# Substitutions in a minibinder against a bacterial cupin domain-containing protein

The target is a bacterial cupin domain-containing protein.

Target sequence: MSVFPDIVRRLPEAGLSIDGLTIHISHSDTHEVWFLHSEAPVDYPPHAHSAQWGIVLTGEIEITMQGKRRCFAKGDSYYLPEGVEHSVKMSAGYAEIIFVNEPDFLGRTAAASRAID

Starting binder sequence: SEEEEAREILRERIKNVVKLLEKLVKELEKMVENPKDKEAIRKAYYYYIFILRAESFLRANREEMTEEQKKALEDLAERAEKIGKKIKELQ

Predicted starting complex, target first:
């Protein structure tokens, strides 16, 4: 069950189906907007990617970057500079909106998934 | 200049992302060989997403990559594609 309203749920979902993780995607020529909800807690390993701005809707996210741990909760926002290593912990039921500086990224994974089917 | 400093920072970040991508791909290859339960498969999906995001970042900055880094990216991308197919088979 998505925690997002109908206008968001009509957006395409990420191409890789992961139980308990929902990502609705708005695509543009310059970026994607992800509407992300995770039922289970998440503990992501160190990784890096294009610049990302996140707005926390529910739950908490803990971001460790350059040896510093910072926690963000409902109403907070955070910024991850491009190419900077970080790791992430999300609480159960976590939801956020993410601006990702990678156009048409998950659309590419959706196409690959359909080709296999 | 500020422009030159920004490019140097970007090149250092590219170097670090290539190293992270190598590590993530290597770890993911081990995860999909013999996953023990559903949680292991879910973890592999998260790693796979991060690998694809790292690839996307590198491709967007290809002009600032060395030829060796470009070759490493293509090798890692090919390996990641094989893993993606394996992960879907494990579901």
């Amino acid at each position: 069950m998505s925690v997002f309203p109908d206008i968001v749920r009509r957006l395409p979902e990420a191409g890789l189906s992961i139980d308990g993780l929902t990502i609705h995607i708005s695509h543009s020529d310059t970026h994607e907007v992800w509407f992300l909800h995770s039922e289970a807690p998440v503990d992501y390993p160190p990784h890096a990617h294009s610049a990302q701005w996140g707005i926390v809707l529910t739950g908490e996210i803990e971001i460790t970057m350059q040896g510093k741990r910072r926690c963000f909760a409902k109403g907070d926002s955070y910024y991850l500079p491009e190419g900077v290593e970080h790791s992430v912990k999300m609480s159960a039921g976590y939801a956020e909106i993410i601006f990702v500086n990678e156009p048409d990224f998950l659309g590419r994974t959706a196409a690959a998934s359909r080709a296999i089917d | 200049s500020e422009e030159e400093e920004a490019r140097e920072i970007l090149r250092e970040r590219i170097k670090n992302v290539v190293k992270l991508l190598e590590k993530l791909v290597k770890e993911l290859e081990k995860m999909v060989e013999n996953p023990k339960d559903k949680e292991a498969i879910r973890k592999a999906y998260y790693y796979y997403i991060f690998i694809l995001r790292a690839e996307s970042f590198l491709r967007a900055n290809r002009e600032e990559m060395t030829e060796e880094q470009k070759k490493a990216l293509e090798d890692l991308a090919e390996r990641a594609e094989k893993i993606g197919k394996k992960i879907k088979e494990l579901q």

Every structure and every effect on binding described here comes from computational prediction, not from measurement.

## Candidate 1: p.Tyr45Val + p.Tyr46Gln + p.Ala60Phe

Together, these substitutions are predicted to improve binding over the starting design. All lie in binder helix 2. Tyr45 rests against target Leu16 and Ile18, whereas the smaller valine keeps only Ile18. Binder Tyr46 reaches target Leu21, Val42 and Tyr44, and glutamine retains only Tyr44. Binder Phe60 grazes target Pro103, where alanine has no lasting contact.

Trimming two bulky rings may let the helix settle differently, as binder Ile49 now meets target Ile18, but no single substitution can take the credit. This candidate becomes the template, the best design so far, on which further substitutions are made.

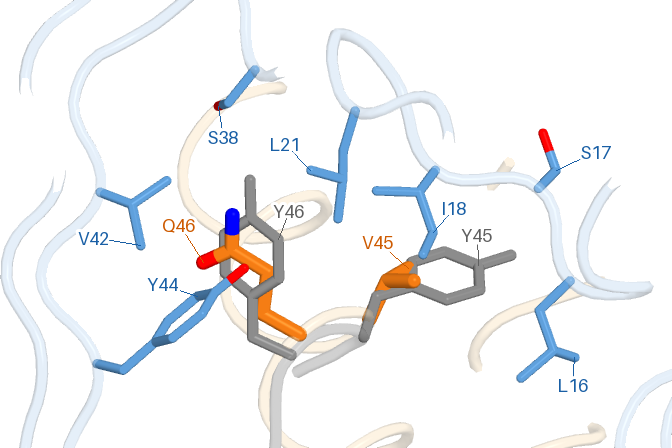
Binder p.Tyr46Gln and p.Tyr45Val, with old side chains in gray, new ones in orange, and target residues including Leu16, Ile18 and Tyr44 in blue. Here and below, any dashes link polar atoms that lie close in one sampled model; the description keeps to bonds found in a majority of the models.

## Candidate 2: p.Leu20Phe + p.Phe50Leu + p.Arg53Phe

This set is predicted to impair binding severely, and the template stays. In the template, binder Leu20 and Phe50 both lean on target His47 and its neighbors. Binder Arg53 lies against target Trp34, His49 and Phe105, hydrogen bonds to His49 and Gln52, and forms a salt bridge with Glu102.

Phenylalanine can supply neither those hydrogen bonds nor the charge, a plausible cause of the loss. However, the candidate cannot be placed reliably on the target, and the other substitutions may contribute.

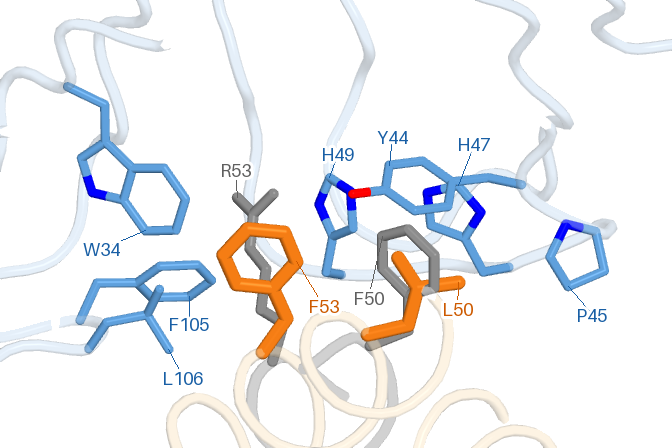
Binder p.Arg53Phe and p.Phe50Leu with target Trp34, Tyr44, His47, His49 and Phe105.

## Candidate 3: p.Ala54Ser

On its own, p.Ala54Ser is predicted to impair binding and is not kept. Ala54, in binder helix 2, only brushes target Ala48, while the serine hydroxyl hydrogen bonds to that residue's backbone. Some packing is gained elsewhere, but binder Arg53 loses its salt bridge to target Glu102, and binder Lys88 parts from target Asp117. In this setting, the new bond seems not to repay those losses.

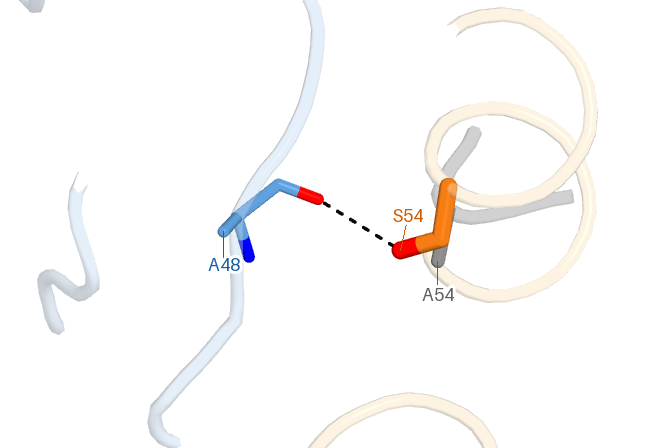
Binder p.Ala54Ser beside target Ala48.

## Candidate 4: p.Arg13Gln + p.Gly84Leu + p.Lys88Glu

The combination is predicted to impair binding greatly. Arg13, in binder helix 1, hydrogen bonds to the backbone of target Glu82 and lies along Gly83 and Val84. In binder helix 3, Gly84 skims target Ile116, and binder Lys88 contacts target Ile116 and Asp117.

Glutamine may be too short for the backbone bond, and glutamate would bring negative charge near an aspartate. With no dependable model of the complex, both explanations remain inferences.

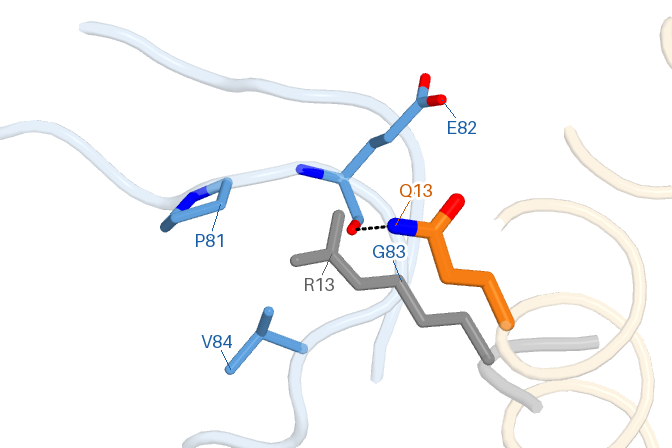
Binder p.Arg13Gln with target Pro81, Glu82, Gly83 and Val84.

## Candidate 5: p.Leu24Val + p.Tyr47Lys + p.Ser56Ala

Relative to the template, this trio is predicted to impair binding sharply, and its position on the target is uncertain. Binder Leu24 originally sits at the edge of target Pro45, Pro46 and His47, binder Tyr47 covers target Pro45, and binder Ser56 hydrogen bonds to target Glu102. Valine shortens the reach, lysine removes an aromatic face suited to proline, and alanine lacks the hydroxyl. Any of these could matter.

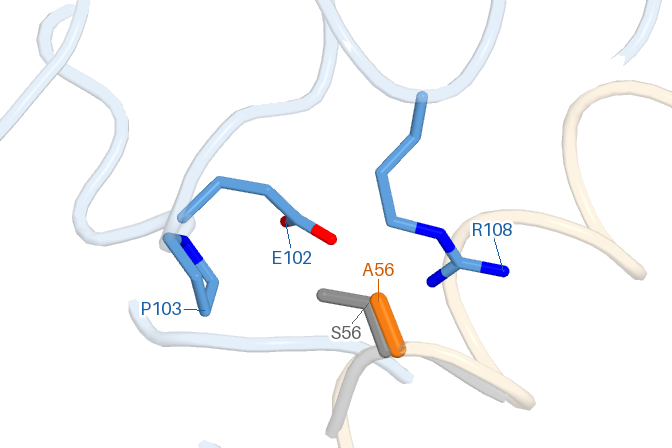
Binder p.Ser56Ala, overlaid on the template's pose, with target Glu102, Pro103 and Arg108.

## Candidate 6: p.Leu24Tyr + p.Arg53Tyr + p.Phe57Leu

These changes are predicted to impair binding by a wide margin, with no trustworthy bound arrangement. Tyrosine at binder position 53 can hydrogen bond, but cannot replace arginine's charge pairing with target Glu102. Binder Phe57 spreads over target His49, Glu82 and Gly83, a surface leucine may cover less well. Binder Tyr24 could also crowd the target loop around Pro46, which leucine only just reaches.

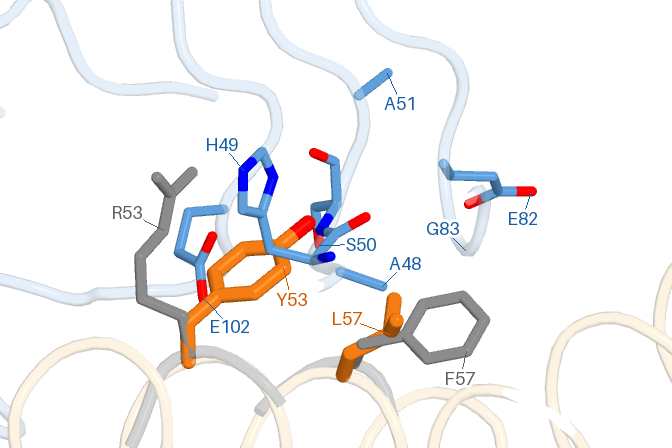
Binder p.Arg53Tyr and p.Phe57Leu, overlaid on the template's pose, with target His49, Glu82, Gly83 and Glu102.

## Candidate 7: p.Arg53Pro

The single substitution p.Arg53Pro is predicted to impair binding severely. Proline cannot reproduce arginine's polar network with target His49, Gln52 and Glu102. It also lacks a backbone amide hydrogen, so it may distort binder helix 2. No reliable complex emerges, and lost side-chain chemistry cannot be separated from damage to the helix.

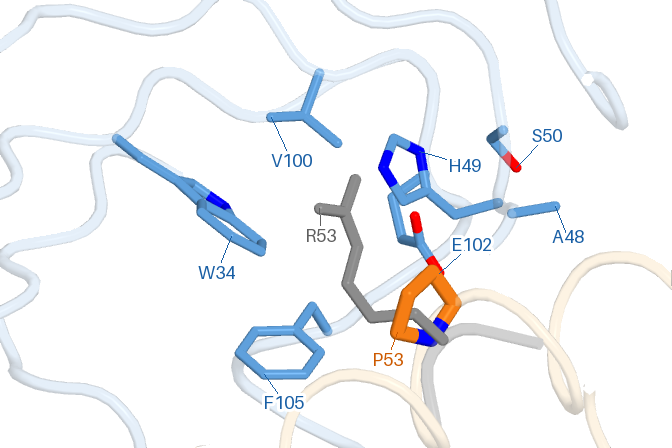
Binder p.Arg53Pro, superimposed on the template's pose, with target Trp34, His49, Glu102 and Phe105.

## Candidate 8: p.Leu20Arg + p.Gly84Gln + p.Lys88Tyr

This group is predicted to impair binding heavily, leaving the new contacts unresolved. Leu20, in binder helix 1, nestles against target Pro46, His47, Ala48 and Glu85. Arginine might pair with that glutamate, but its length and charge may fit poorly where a compact hydrocarbon sits. The helix 3 substitutions also add bulk near target Ile116, so the cause is ambiguous.

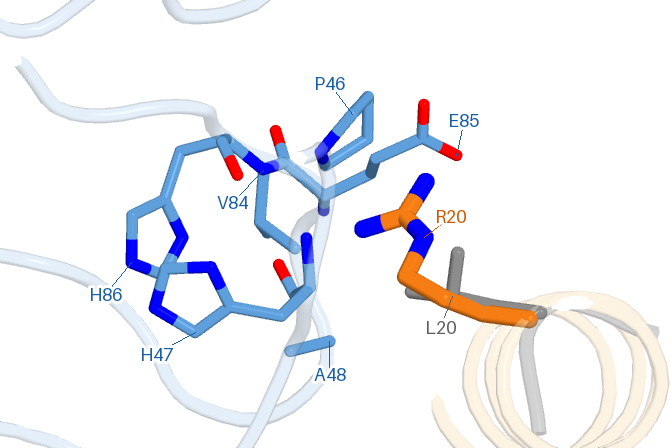
Binder p.Leu20Arg, overlaid on the template's pose, with target Pro46, His47, Ala48 and Glu85.

## Candidate 9: p.Tyr47Met + p.Phe50Ala + p.Ala54Glu

Jointly, these helix 2 substitutions are predicted to impair binding greatly. They remove two binder rings, Tyr47 over target Pro45 and Phe50 over target Tyr44, Pro45 and His47. They also put a larger, charged side chain where binder Ala54 approaches target Ala48. Lost packing or a poorly accommodated glutamate could be responsible, but the modelled placement is too uncertain to tell.

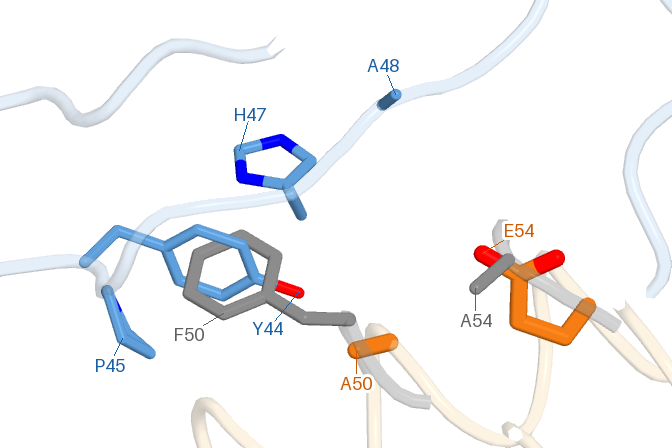
Binder p.Phe50Ala and p.Ala54Glu with target Tyr44, Pro45, His47 and Ala48.

## Candidate 10: p.Leu20Phe + p.Tyr47Lys + p.Ile49Val

This set is predicted to impair binding markedly and gives no credible docked structure. Binder Ile49 sits against a hydrophobic patch of target Leu16, Ile18 and Phe105, which the shorter valine may fill less well. Phenylalanine enlarges binder position 20 beside target His47, and lysine again takes the ring away from target Pro45. Their separate effects are unknown.

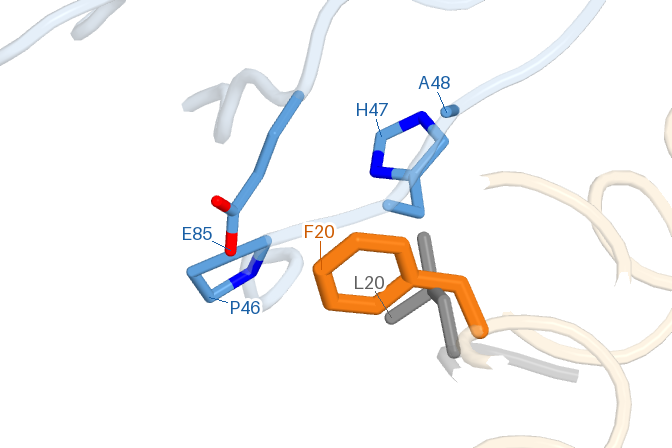
Binder p.Leu20Phe with target Pro46, His47, Ala48 and Glu85.

## Candidate 11: p.Val17Arg

By itself, p.Val17Arg is predicted to impair binding drastically. Val17, in binder helix 1, rests on target Gly83. Because glycine has no side chain, this is a close approach to the target backbone. A long, charged arginine probably lacks room there, although no convincing complex is available to confirm a clash.

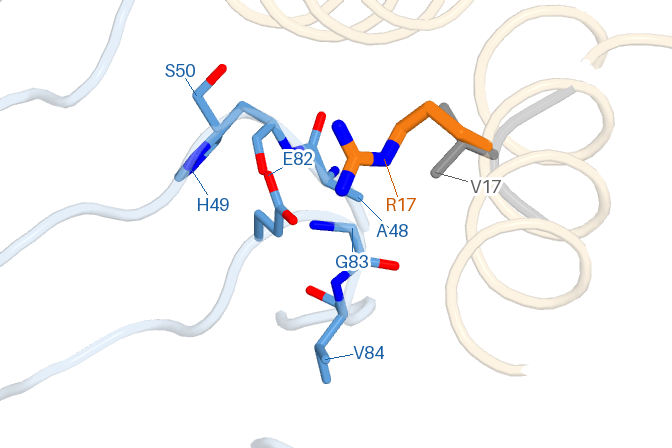
Binder p.Val17Arg, superimposed on the template's pose, with target Ala48, Glu82 and Gly83.

## Candidate 12: p.Tyr47Phe

Removing one hydroxyl through p.Tyr47Phe is predicted to impair binding greatly. The ring still lies on target Pro45, so the local contact does not explain the result. Farther along helix 2, binder Glu55 loses its salt bridge with target Arg108, and binder Phe57 leaves target Gly83. The hydroxyl may therefore influence how the whole helix sits.

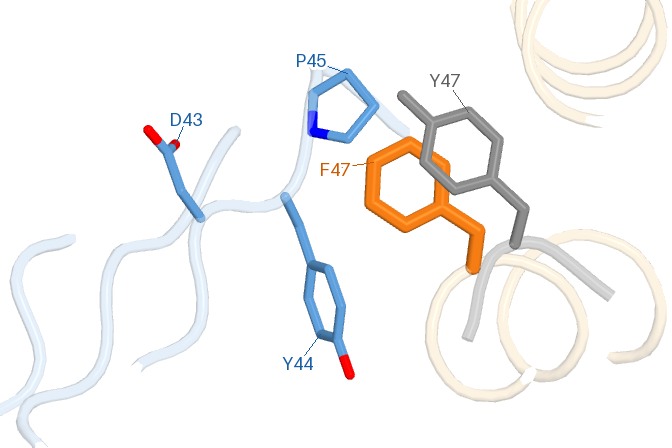
Binder p.Tyr47Phe with target Asp43, Tyr44 and Pro45.

## Candidate 13: p.Val17Thr + p.Ala54Leu + p.Glu55Gln

In combination, these are predicted to impair binding severely, and the bound geometry is undetermined. Threonine roughly preserves the size of binder Val17 next to target Gly83. Leucine needs far more room than binder Ala54 beside target Ala48, and glutamine removes the charge that pairs binder Glu55 with target Arg108. Crowding and the lost salt bridge are reasonable suspects, though neither is tested alone.

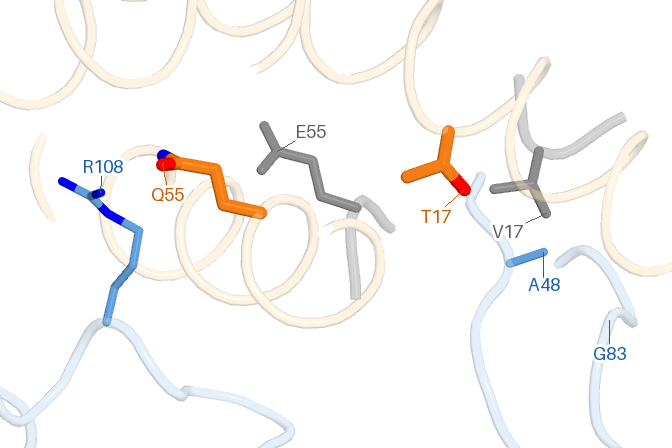
Binder p.Val17Thr and p.Glu55Gln with target Ala48, Gly83 and Arg108.

## Candidate 14: p.Gln46Phe

The substitution p.Gln46Phe is predicted to impair binding sharply. Gln46, in binder helix 2, lies against target Tyr44, while the phenylalanine variant finds no well-defined placement. Since tyrosine at this position is also replaced in the first candidate's improvement, the site may prefer a flexible polar side chain to a rigid ring.

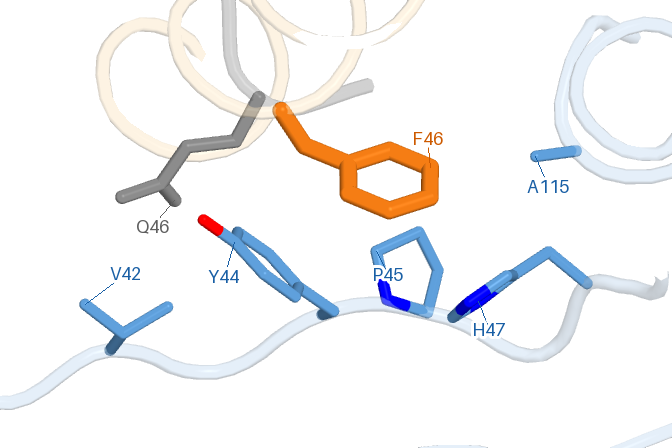
Binder p.Gln46Phe with target Val42, Tyr44, Pro45 and His47.

## Candidate 15: p.Arg42Ile + p.Tyr47Trp + p.Lys85Gln

Taken together, these are predicted to impair binding greatly. Binder position 42 trades a hydrogen bond to the backbone of target Asp19 for packing against Ile18. Binder Trp47 reaches target Tyr44 as well as Pro45, and binder Gln85 gives up lysine's faint contact with target Ala115 and Ile116.

Other contacts appear, but binder Ile49, Phe50 and Phe57 separate from target Ile18, Pro45 and Gly83, respectively. The added packing may come at the expense of the existing fit, and the template remains candidate 1.

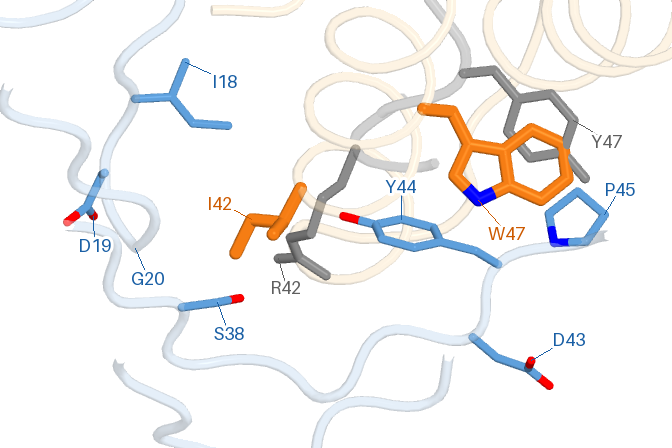
Binder p.Arg42Ile and p.Tyr47Trp with target Ile18, Asp19, Tyr44 and Pro45.

## Candidate 16: p.Phe50Ala + p.Ala54Ser + p.Ser56Asn

This helix 2 set is predicted to improve binding and becomes the template. Binder Ala50 keeps contact with target His47 but gives up Tyr44 and Pro45, which binder Ile49 and Leu24 respectively take up. Binder Ser54 hydrogen bonds to the backbone of target Ala48. Binder Asn56 preserves serine's hydrogen bond to target Glu102 and adds packing against it.

Recall that p.Ala54Ser alone is unfavorable. Removing the ring one helical turn away may let serine bond without disturbing binder Arg53, whose salt bridge survives here, but the individual contributions are not isolated.

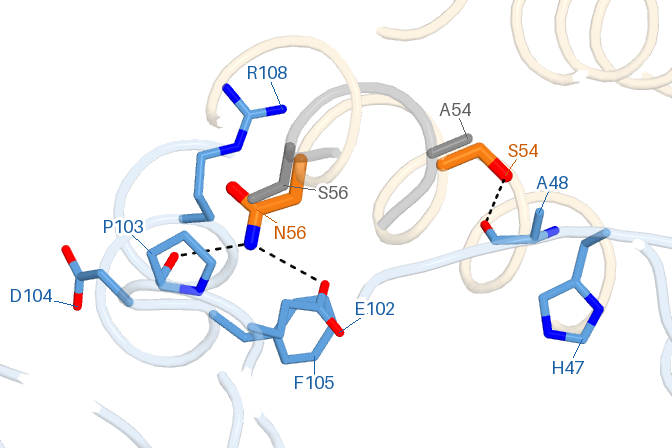
Binder p.Ser56Asn and p.Ala54Ser with target His47, Ala48, Glu102 and Arg108.

## Candidate 17: p.Val17Thr

On the new template, p.Val17Thr is predicted to improve binding and is kept. The side chain's contact shifts from target Gly83 to Ala48, and binder Phe57 gains target Ser50. Threonine retains valine's compact, branched shape, and its polarity may suit these target loops, although no new hydrogen bond is seen. The loss in candidate 13 therefore probably reflects the accompanying substitutions or the different template.

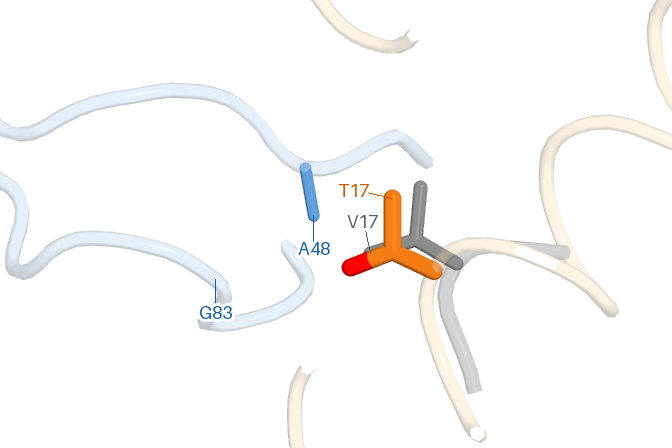
Binder p.Val17Thr with target Ala48 and Gly83.

## The resulting design

Candidate 17 is the best overall and is predicted to bind far better than the starting design. It carries p.Val17Thr + p.Tyr45Val + p.Tyr46Gln + p.Phe50Ala + p.Ala54Ser + p.Ser56Asn + p.Ala60Phe.

Final binder sequence: SEEEEAREILRERIKNTVKLLEKLVKELEKMVENPKDKEAIRKAVQYYIAILRSENFLRFNREEMTEEQKKALEDLAERAEKIGKKIKELQ

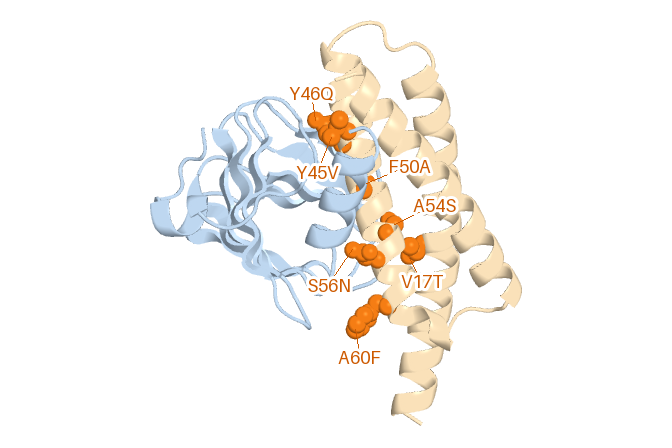
The final complex, with the target in pale blue, the binder in pale orange, and side chains that differ from the start as orange spheres.

## What this target wants from a binder

The predictions favor an interface carried by binder helix 2. At its center, Arg53 combines packing, hydrogen bonds and a salt bridge to target Glu102. They also favor binder Tyr47, hydroxyl included, over target Pro45, and a flexible glutamine at binder position 46. In the best design, binder Val45 and Ile49 provide aliphatic packing and Phe57 an aromatic surface, while Glu55 and Asn56 both engage target Arg108. Binder Ala50, Ser54 and Asn56 are favored as a group.

On binder helix 1, the favored pattern is a long Arg13 reaching the target backbone, a compact Thr17 and a hydrophobic Leu20. Binder Lys88 adds a helix 3 contact with target Ile116.

The predictions argue against replacing binder Arg53 or Tyr47, and against arginine at position 17 or phenylalanine at 46. Larger residues at binder positions 20, 54 and 84 also look unfavorable, though that evidence comes only from combined substitutions.